Nanobody design against 7-alpha-hydroxysteroid dehydrogenase

Target, a bacterial 7-alpha-hydroxysteroid dehydrogenase: MDLGIRGKIALVTGASQGIGRAIALGLAQEGARVLAVARSAEKLEHLVHEIKASGGEAKAIPTDLGKSEELEGLLAQIQPFGPIELFLANTGGPRPSPAQELSPMDFRQAAENLLYPLVRLMEGLLPGMKAQGFGRVLAITSLAVKEPIENLALSNTLRAAVTGYLKTLSREVAPHGITVNTLAPGYTLTERVAEVFEYRAKQQGTSLEAALAQQAQQIPTGRLGRPEEIADVALFLLSSRSSYLTGQTVVVDGGFTRSLL

Starting nanobody, numbered sequentially: QVQLVESGGGLVQAGGSLRLSCAASGYISSSYEMGWFRQAPGKEREGVAAMFPNGGSILYADSVKGRFTISRDKGKNTVYLQMDSLKPEDTATYYCAAAYLDADYDASIHWGQGTQVTVSS

This is the structural model for those sequences.
């Protein structure tokens, strides 16, 4: 299947590792010109080097999206490249906590990190997409948007807020050839997740394989997903071929969640 | 950002007791897995005790069961390791750790700098 994205400009946030990195690599492999955003300049430079070594195009833009002056700087830096046609919004999740241990300030800070930068980025990117008559917006969220996850009160709340905003937006921008979707991944074996399982294995006196198998018991596929498996779905949702799919949450979780819809 | 600082180490005679403390700063909640590790010279770091979230299980290495007790204060900012009936083989650098894994695939491990415990025979 030709994804029809060769030469299109893609902005990828949270691109330095994990799922965001896998999506940035996949977009570049399909011929997109990748603008990779994350806080770590070193990790971004490694990603850009890998993309260029494979014949792709990429640029690193180190940015802390939680700082408004840096977000404004990002919007200025991307302007010379022309309209952003593909936008992947990916951020790390907020810290785990029971709801009773959180204050209003904790929720304000989570909104500053997860919601408000997304709103500002959409404000900056949509005019170009409308002028082109083409756009693909995809946000990486969480299974928390299907049902609350124990001890993840901030994620449960803010990921739902992001989903509600993007659903509303999707209906407004659809006449302009713009799709807006979210992807809710399940447990995915990223570098950081693997480190936690190594930590648990050492605590329990067991092998890494045994620790992973214990977590995987709840997953119908019997294993955690790979970042590339999430990326494959994300690439389709960012492709020209997904033009009738908008306003949706797409779950990629190995069958973990039980909800029908 | 989470920072962990251990204290309470020192020199003690075999059969004695020490209480290690781990003070956490930054964003710590009861949802973090908290634990103690130790590393003797020339050996790999090994788990000693773990406290899983939300009143979850407490795990001890077989070599310390019945002698060591992990606990956490009401504010969730300090974790303790009460070490009783100490043996020379308990001599090691003791590290506090805080970890989490969430469905957002974000995951983190934070380590303290370590505190030395030396048990003389």
């Amino acid at each position: 299947m030709d994804l029809g994205i060769r030469g299109k400009i893609a902005l990828v946030t949270g691109a330095s590792q994990g799922i965001g990195r896998a999506i940035a690599l996949g977009l570049a492999q399909e011929g997109a010109r990748v603008l990779a955003v994350a806080r770590s300049a070193e990790k971004l430079e490694h990603l850009v080097h890998e993309i260029k070594a494979s014949g792709g195009e990429a640029k690193a833009i180190p940015t802390d999206l939680g700082k408004s002056e840096e977000l404004e700087g990002l919007l200025a830096q991307i302007q010379p490249f022309g309209p952003i046609e593909l936008f992947l919004a990916n951020t790390g999740g907020p810290r785990p906590s029971p709801a009773q241990e959180l204050s209003p300030m904790d929720f304000r800070q989570a909104a500053e990190n997860l919601l408000y930068p997304l709103v500002r980025l959409m404000e900056g990117l949509l005019p170009g997409m409308k002028a082109q008559g083409f756009g693909r917006v995809l946000a990486i969220t969480s299974l928390a948007v299907k049902e609350p996850i124990e001890n993840l009160a901030l994620s449960n709340t803010l990921r739902a807020a992001v989903t509600g905003y993007l659903k509303t937006l999707s209906r407004e921008v659809a006449p302009h050839g713009i799709t807006v979707n979210t992807l809710a991944p399940g447990y995915t074996l990223t570098e950081r997740v693997a480190e936690v399982f190594e930590y648990r294995a050492k605590q329990q006196g067991t092998s890494l394989e045994a620790a992973l198998a214990q977590q995987a018991q709840q997953i119908p596929t019997g294993r955690l997903g790979r970042p590339e498996e999430i990326a494959d779905v994300a690439l389709f949702l960012l492709s020209s071929r997904s033009s009738y799919l908008t306003g949706q949450t797409v779950v990629v979780d190995g069958g973990f969640t039980r909800s029908l819809l | 950002q989470v920072q962990l600082v251990e204290s309470g180490g020192g020199l003690v005679q075999a059969g004695g007791s020490l209480r290690l403390s781990c003070a956490a700063s930054g964003y710590i909640s009861s949802s973090y897995e908290m634990g103690w590790f130790r590393q003797a010279p020339g050996k790999e770091r090994e788990g000693v005790a773990a406290m899983f979230p939300n009143g979850g299980s407490i795990l001890y290495a077989d070599s310390v069961k019945g002698r060591f007790t992990i606990s956490r204060d009401k504010g969730k900012n300090t974790v303790y390791l009460q070490m009783d009936s100490l043996k020379p083989e308990d001599t090691a650098t003791y590290y506090c750790a805080a970890a989490y894994l969430d469905a957002d695939y974000d995951a983190s491990i934070h380590w303290g700098q370590g505190t030395q415990v030396t048990v003389s025979s």

The structures and binding outcomes described here are all computed predictions, not measurements.

1. S31A edits the binder's CDR1, where Ser31 touches target Pro96 and hydrogen-bonds to target Asn151. The mutant scores above the starting design and becomes the template for further edits. Ala31 touches both residues without the hydrogen bond, suggesting that a small nonpolar group suits this spot. Binder Asp104 also loses its salt bridge to target Arg159.

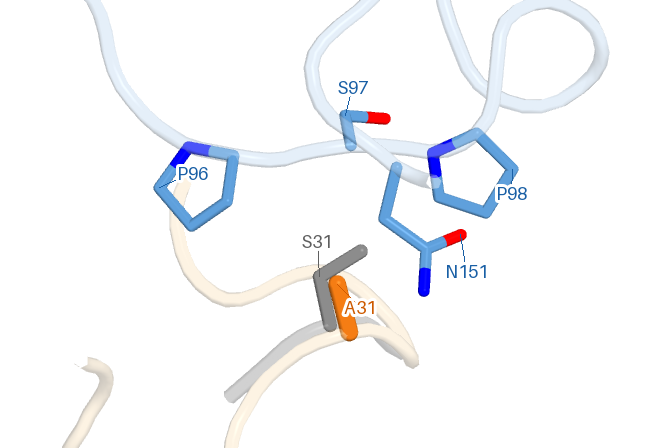
S31A, with the old side chain gray, the new one orange, and target Pro96, Ser97, Pro98 and Asn151 blue. These views use one predicted model apiece and draw its polar contacts as dashes; some don't hold up in repeat predictions, and the text doesn't count them.

2. S29P/G35S/N54I/A99S spans all three CDRs. Ser29 hydrogen-bonds to the target's Pro96 backbone, Ala99 rests against target Tyr199, and Gly35 and Asn54 make only marginal contact. The result is a large predicted loss. Proline cannot donate Ser29's hydrogen bond, and Ser99 has no lasting contact with Tyr199; either change could contribute.

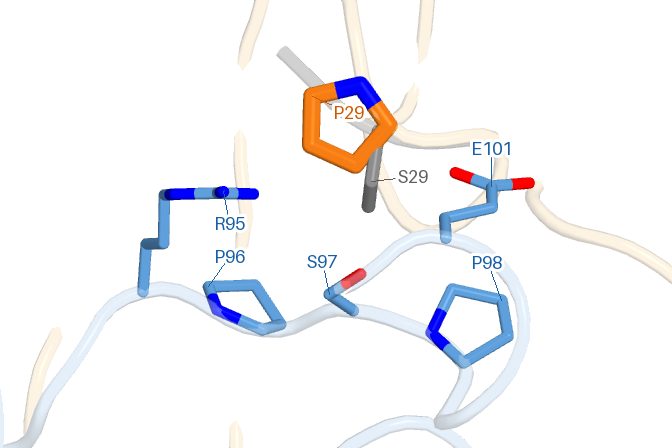
S29P beside target Arg95, Pro96 and Ser97.

3. A31T replaces the alanine lying against target Pro96 and Asn151. It scores below the template. Thr31 adds a hydrogen bond to the Pro96 backbone and reaches target Ser97 and Pro98, but its bulk or polarity may cost more than these contacts return.

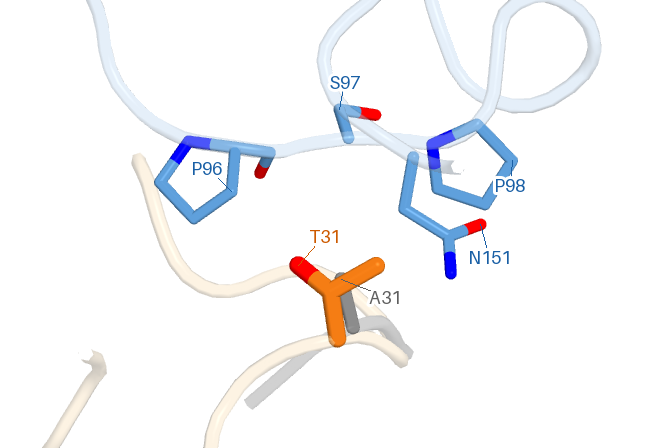
A31T among target Pro96, Ser97, Pro98 and Asn151.

4. S30N alters a CDR1 serine whose backbone and side chain hydrogen-bond to target Glu101. The edit is predicted to diminish binding. Asn30 keeps those bonds, but binder Tyr27 loses its backbone bond to target Arg95, so the larger residue may shift the loop.

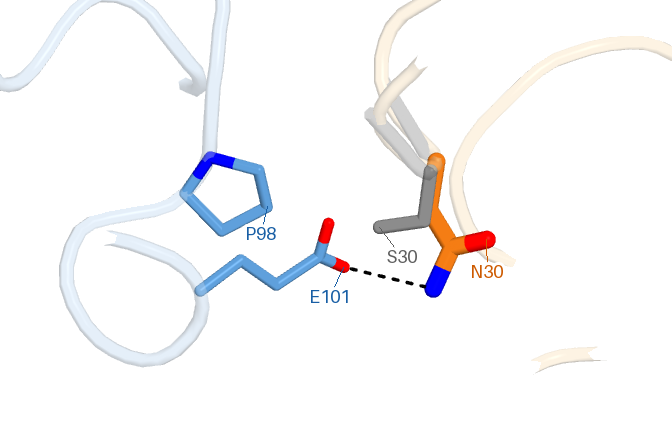
S30N beside target Pro98 and Glu101.

5. G26W/S29T/Y32R/D106T changes Gly26, whose backbone bonds to target Arg95; Ser29 and Tyr32, which contact target Pro96; and CDR3's Asp106, which bonds to the target's Gly93 backbone. A predicted loss follows. The threonines and arginine preserve the old contacts, whereas Trp26 and neighbouring Tyr27 let go of Arg95, a possible cause.

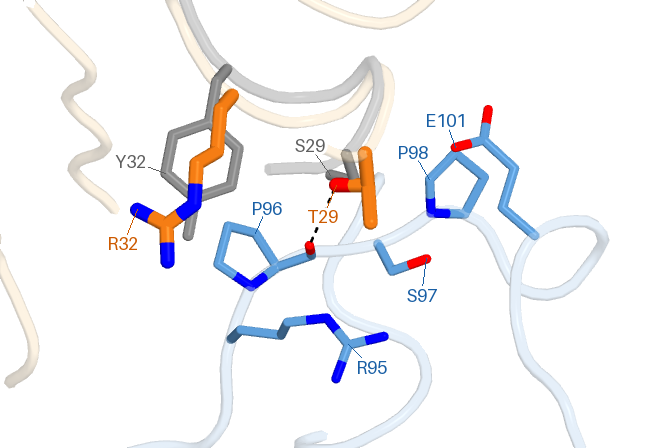
S29T/Y32R near target Arg95, Pro96 and Ser97.

6. Y27W/A31Y/Y32L/Y100I replaces Tyr27, which lies against target Arg95, and binder residues surrounding target Pro96. This mutant scores far below the template. Trp27 still meets Arg95, but Tyr31 and Leu32 disengage, Ile100 only grazes the target, and binder Ser29 and Ser30 lose hydrogen bonds. Together the edits appear to spoil CDR1's fit.

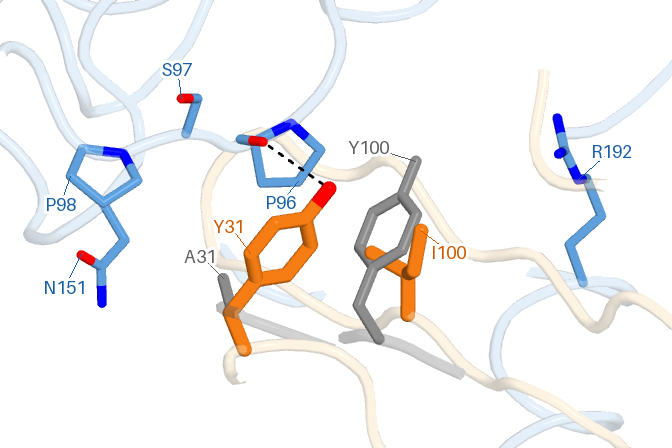
A31Y/Y100I with target Pro96, Asn151 and Arg192.

7. S30G/A31P/A97E/D106N edits residues touching target Glu101, Pro96, Tyr199 and Gly93, respectively. The predicted loss is large. The binder cannot be placed reliably on the target, so no contacts are available to explain it.

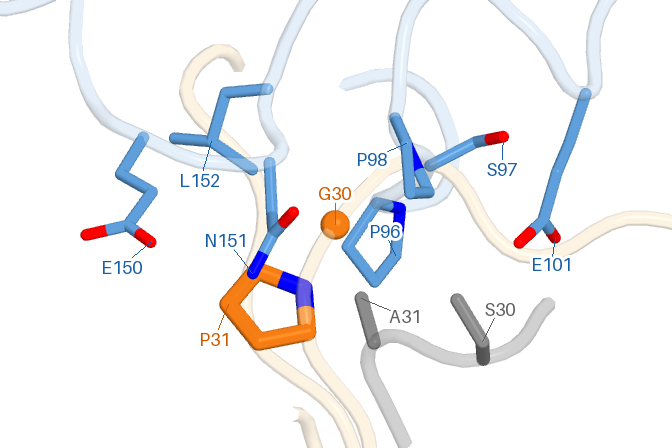
S30G/A31P laid onto the template's pose, near target Pro96, Glu101 and Asn151.

8. I109L changes a CDR3 residue resting on target Glu195, Val196 and Tyr199. The mutant scores about level with the template and is not kept. Leu109 retains Glu195 and Tyr199 but loses Val196, suggesting some tolerance in hydrophobic shape.

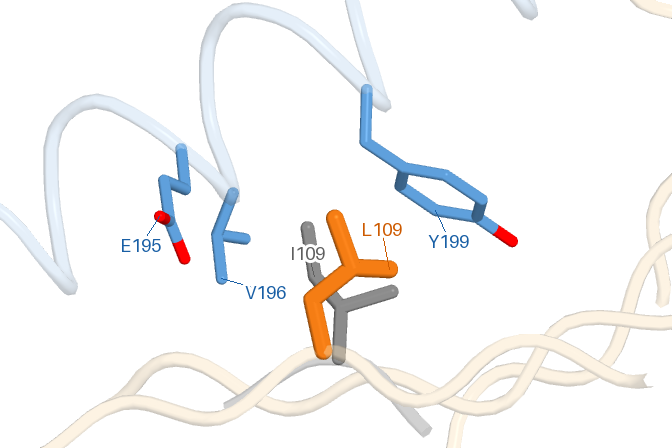
I109L against target Glu195, Val196 and Tyr199.

9. E33Y replaces the CDR1 glutamate that forms a salt bridge with target Arg200. It is predicted to diminish binding sharply. Tyr33 leans on target Tyr199 instead, and binder Leu101 also loses contact with Arg200. Aromatic packing apparently cannot replace the charge pair.

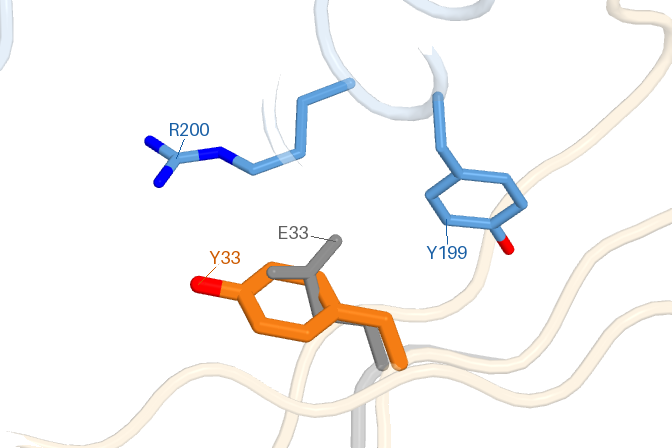
E33Y beside target Tyr199 and Arg200.

10. A107P edits a CDR3 alanine that touches target Arg192, Val193 and Val196, with a backbone hydrogen bond to Arg192. Predicted binding is essentially unchanged, and the template stays. Pro107 makes the same contacts, so the loop seems to accommodate its ring.

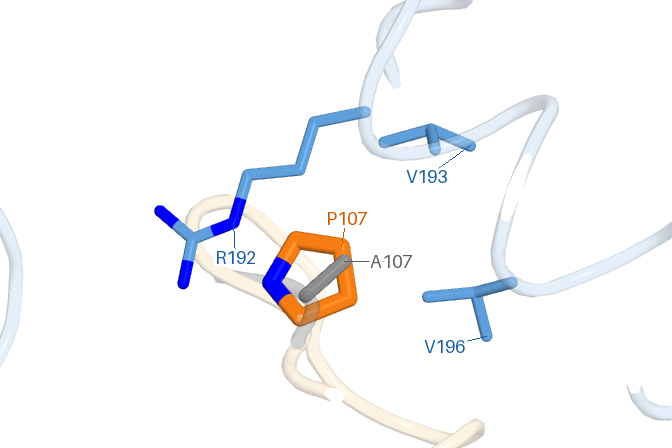
A107P against target Arg192, Val193 and Val196.

11. S30T/D106T/A107Y/S108G alters the binder's partners for target Glu101 and Gly93, along with Ala107 on the target's Arg192 helix and Ser108, which only brushes it. The combination scores below the template. Both threonines keep the hydrogen bonds, but Tyr107 loses target Val196 and binder Asp104 no longer nestles against target Ser142. Tyrosine may be too bulky here, though its effect is not isolated.

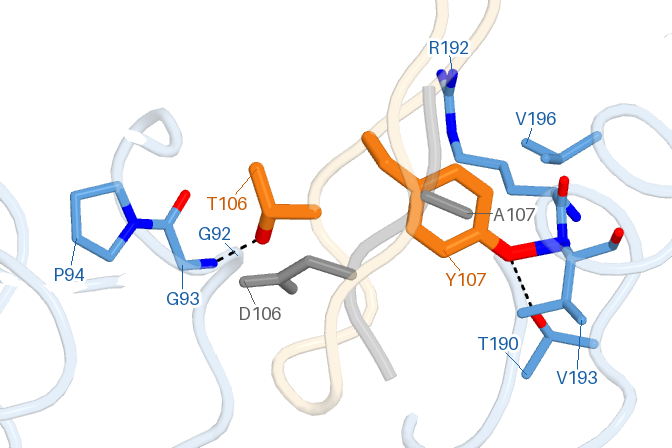
D106T/A107Y near target Gly92, Gly93, Arg192 and Val196.

12. D104S removes a charge from CDR3, where Asp104 hydrogen-bonds to target Ser142 and touches target Leu152. The edit is predicted to boost binding and joins the template. Ser104 bonds to the target backbone at Pro185 and, through its own backbone, at Thr188. Binder Tyr105 gains a bond to the target's Thr141 backbone, and binder Asp106 pairs with target Arg159. The smaller, neutral residue probably lets the loop settle better.

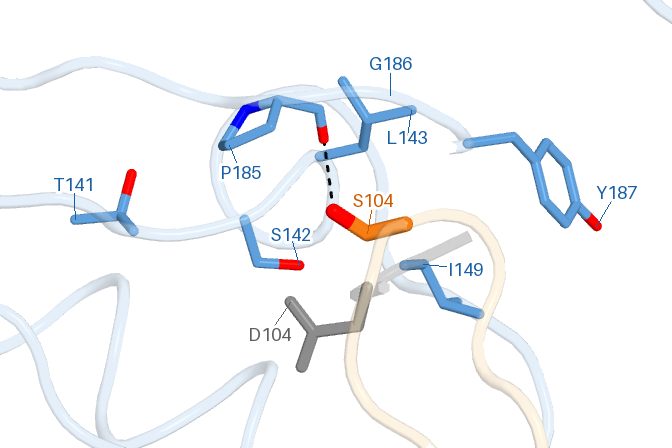
D104S among target Thr141, Ser142, Pro185 and Tyr187.

13. S30E/Y32N/Y105R/S108A changes Ser30 at target Glu101, Tyr32 at target Pro96 and the peripheral Ser108. Tyr105 sits among target Ile19, Ile140 and Pro185, bonding to Thr141 and Arg159. The outcome is a predicted loss. Arg105 finds new hydrogen bonds but lies near positive Arg159, while Glu30 faces negative Glu101 and Asn32 scarcely reaches Pro96. Repulsion at either site is a plausible cause.

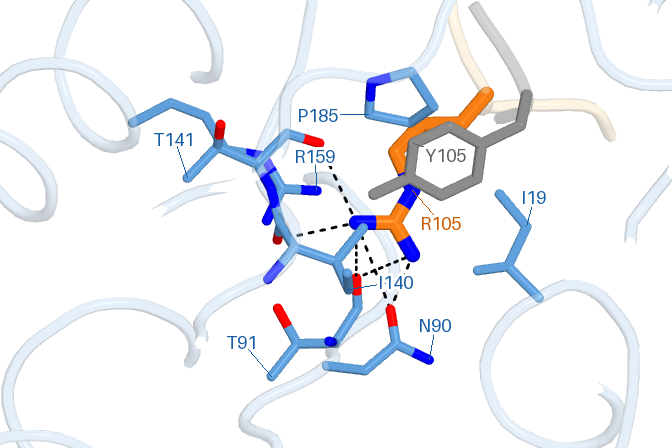
Y105R among target Ile19, Ile140, Arg159 and Pro185.

14. I28T/D102T/A103P/I109V edits CDR1's Ile28, which has no stable contact, and three CDR3 residues. Asp102 touches target Leu152, Ala103 target Ile149 and Tyr187, and Ile109 the target helix around Val196. The mutant scores above the template and replaces it. Pro103 additionally reaches target Phe256, Thr102 and Val109 keep the old contacts, and Thr28 skims target Arg95. Framework Phe37 and Gly47 engage target Lys202, while hydrogen bonds to target Gln203 and Glu150 disappear. Proline may stiffen the loop and fill a hydrophobic patch, but no single edit can be credited.

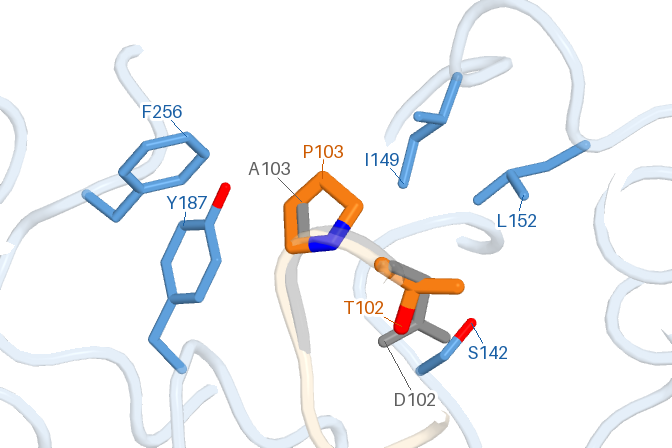
D102T/A103P near target Ile149, Leu152, Tyr187 and Phe256.

The best design carries I28T/S31A/D102T/A103P/D104S/I109V and scores far above the start: QVQLVESGGGLVQAGGSLRLSCAASGYTSSAYEMGWFRQAPGKEREGVAAMFPNGGSILYADSVKGRFTISRDKGKNTVYLQMDSLKPEDTATYYCAAAYLTPSYDASVHWGQGTQVTVSS

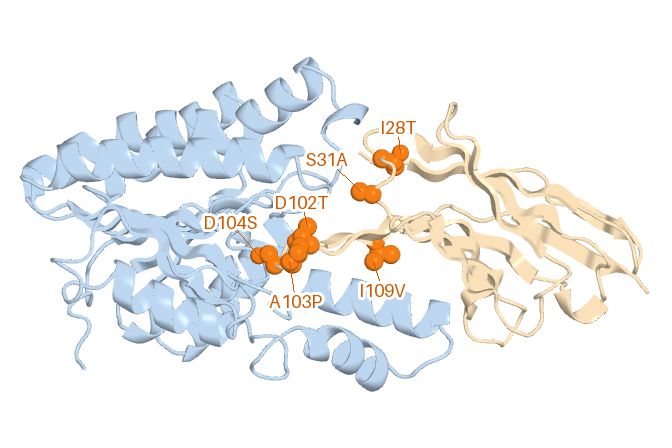
The final complex, with the target pale blue, the binder pale orange and the side chains that differ from the start as orange spheres.

In CDR1, the predictions favor a close fit to the target stretch from Arg95 to Glu101: hydrogen-bonding serines at 29 and 30, alanine at 31, and Tyr27 and Tyr32 alongside. They strongly favor keeping Glu33 opposite target Arg200.

In CDR3, they favor a small, neutral serine at 104 that can bond to the target backbone. The best model surrounds it with hydrophobic contacts from Leu101, Pro103 and Tyr105, and pairs Asp106 with target Arg159. Alanine or proline fits at 107, and an aliphatic residue at 109 joins binder Phe37, Ala97, Ala99 and Trp111 around target Tyr199.

The predictions argue against enlarging positions 30 and 31 or trading the Glu33 salt bridge for aromatic contact. Less certainly, since the evidence comes from combined edits, they disfavor bulky residues at 26 and 107 and like charges beside target Glu101 or Arg159.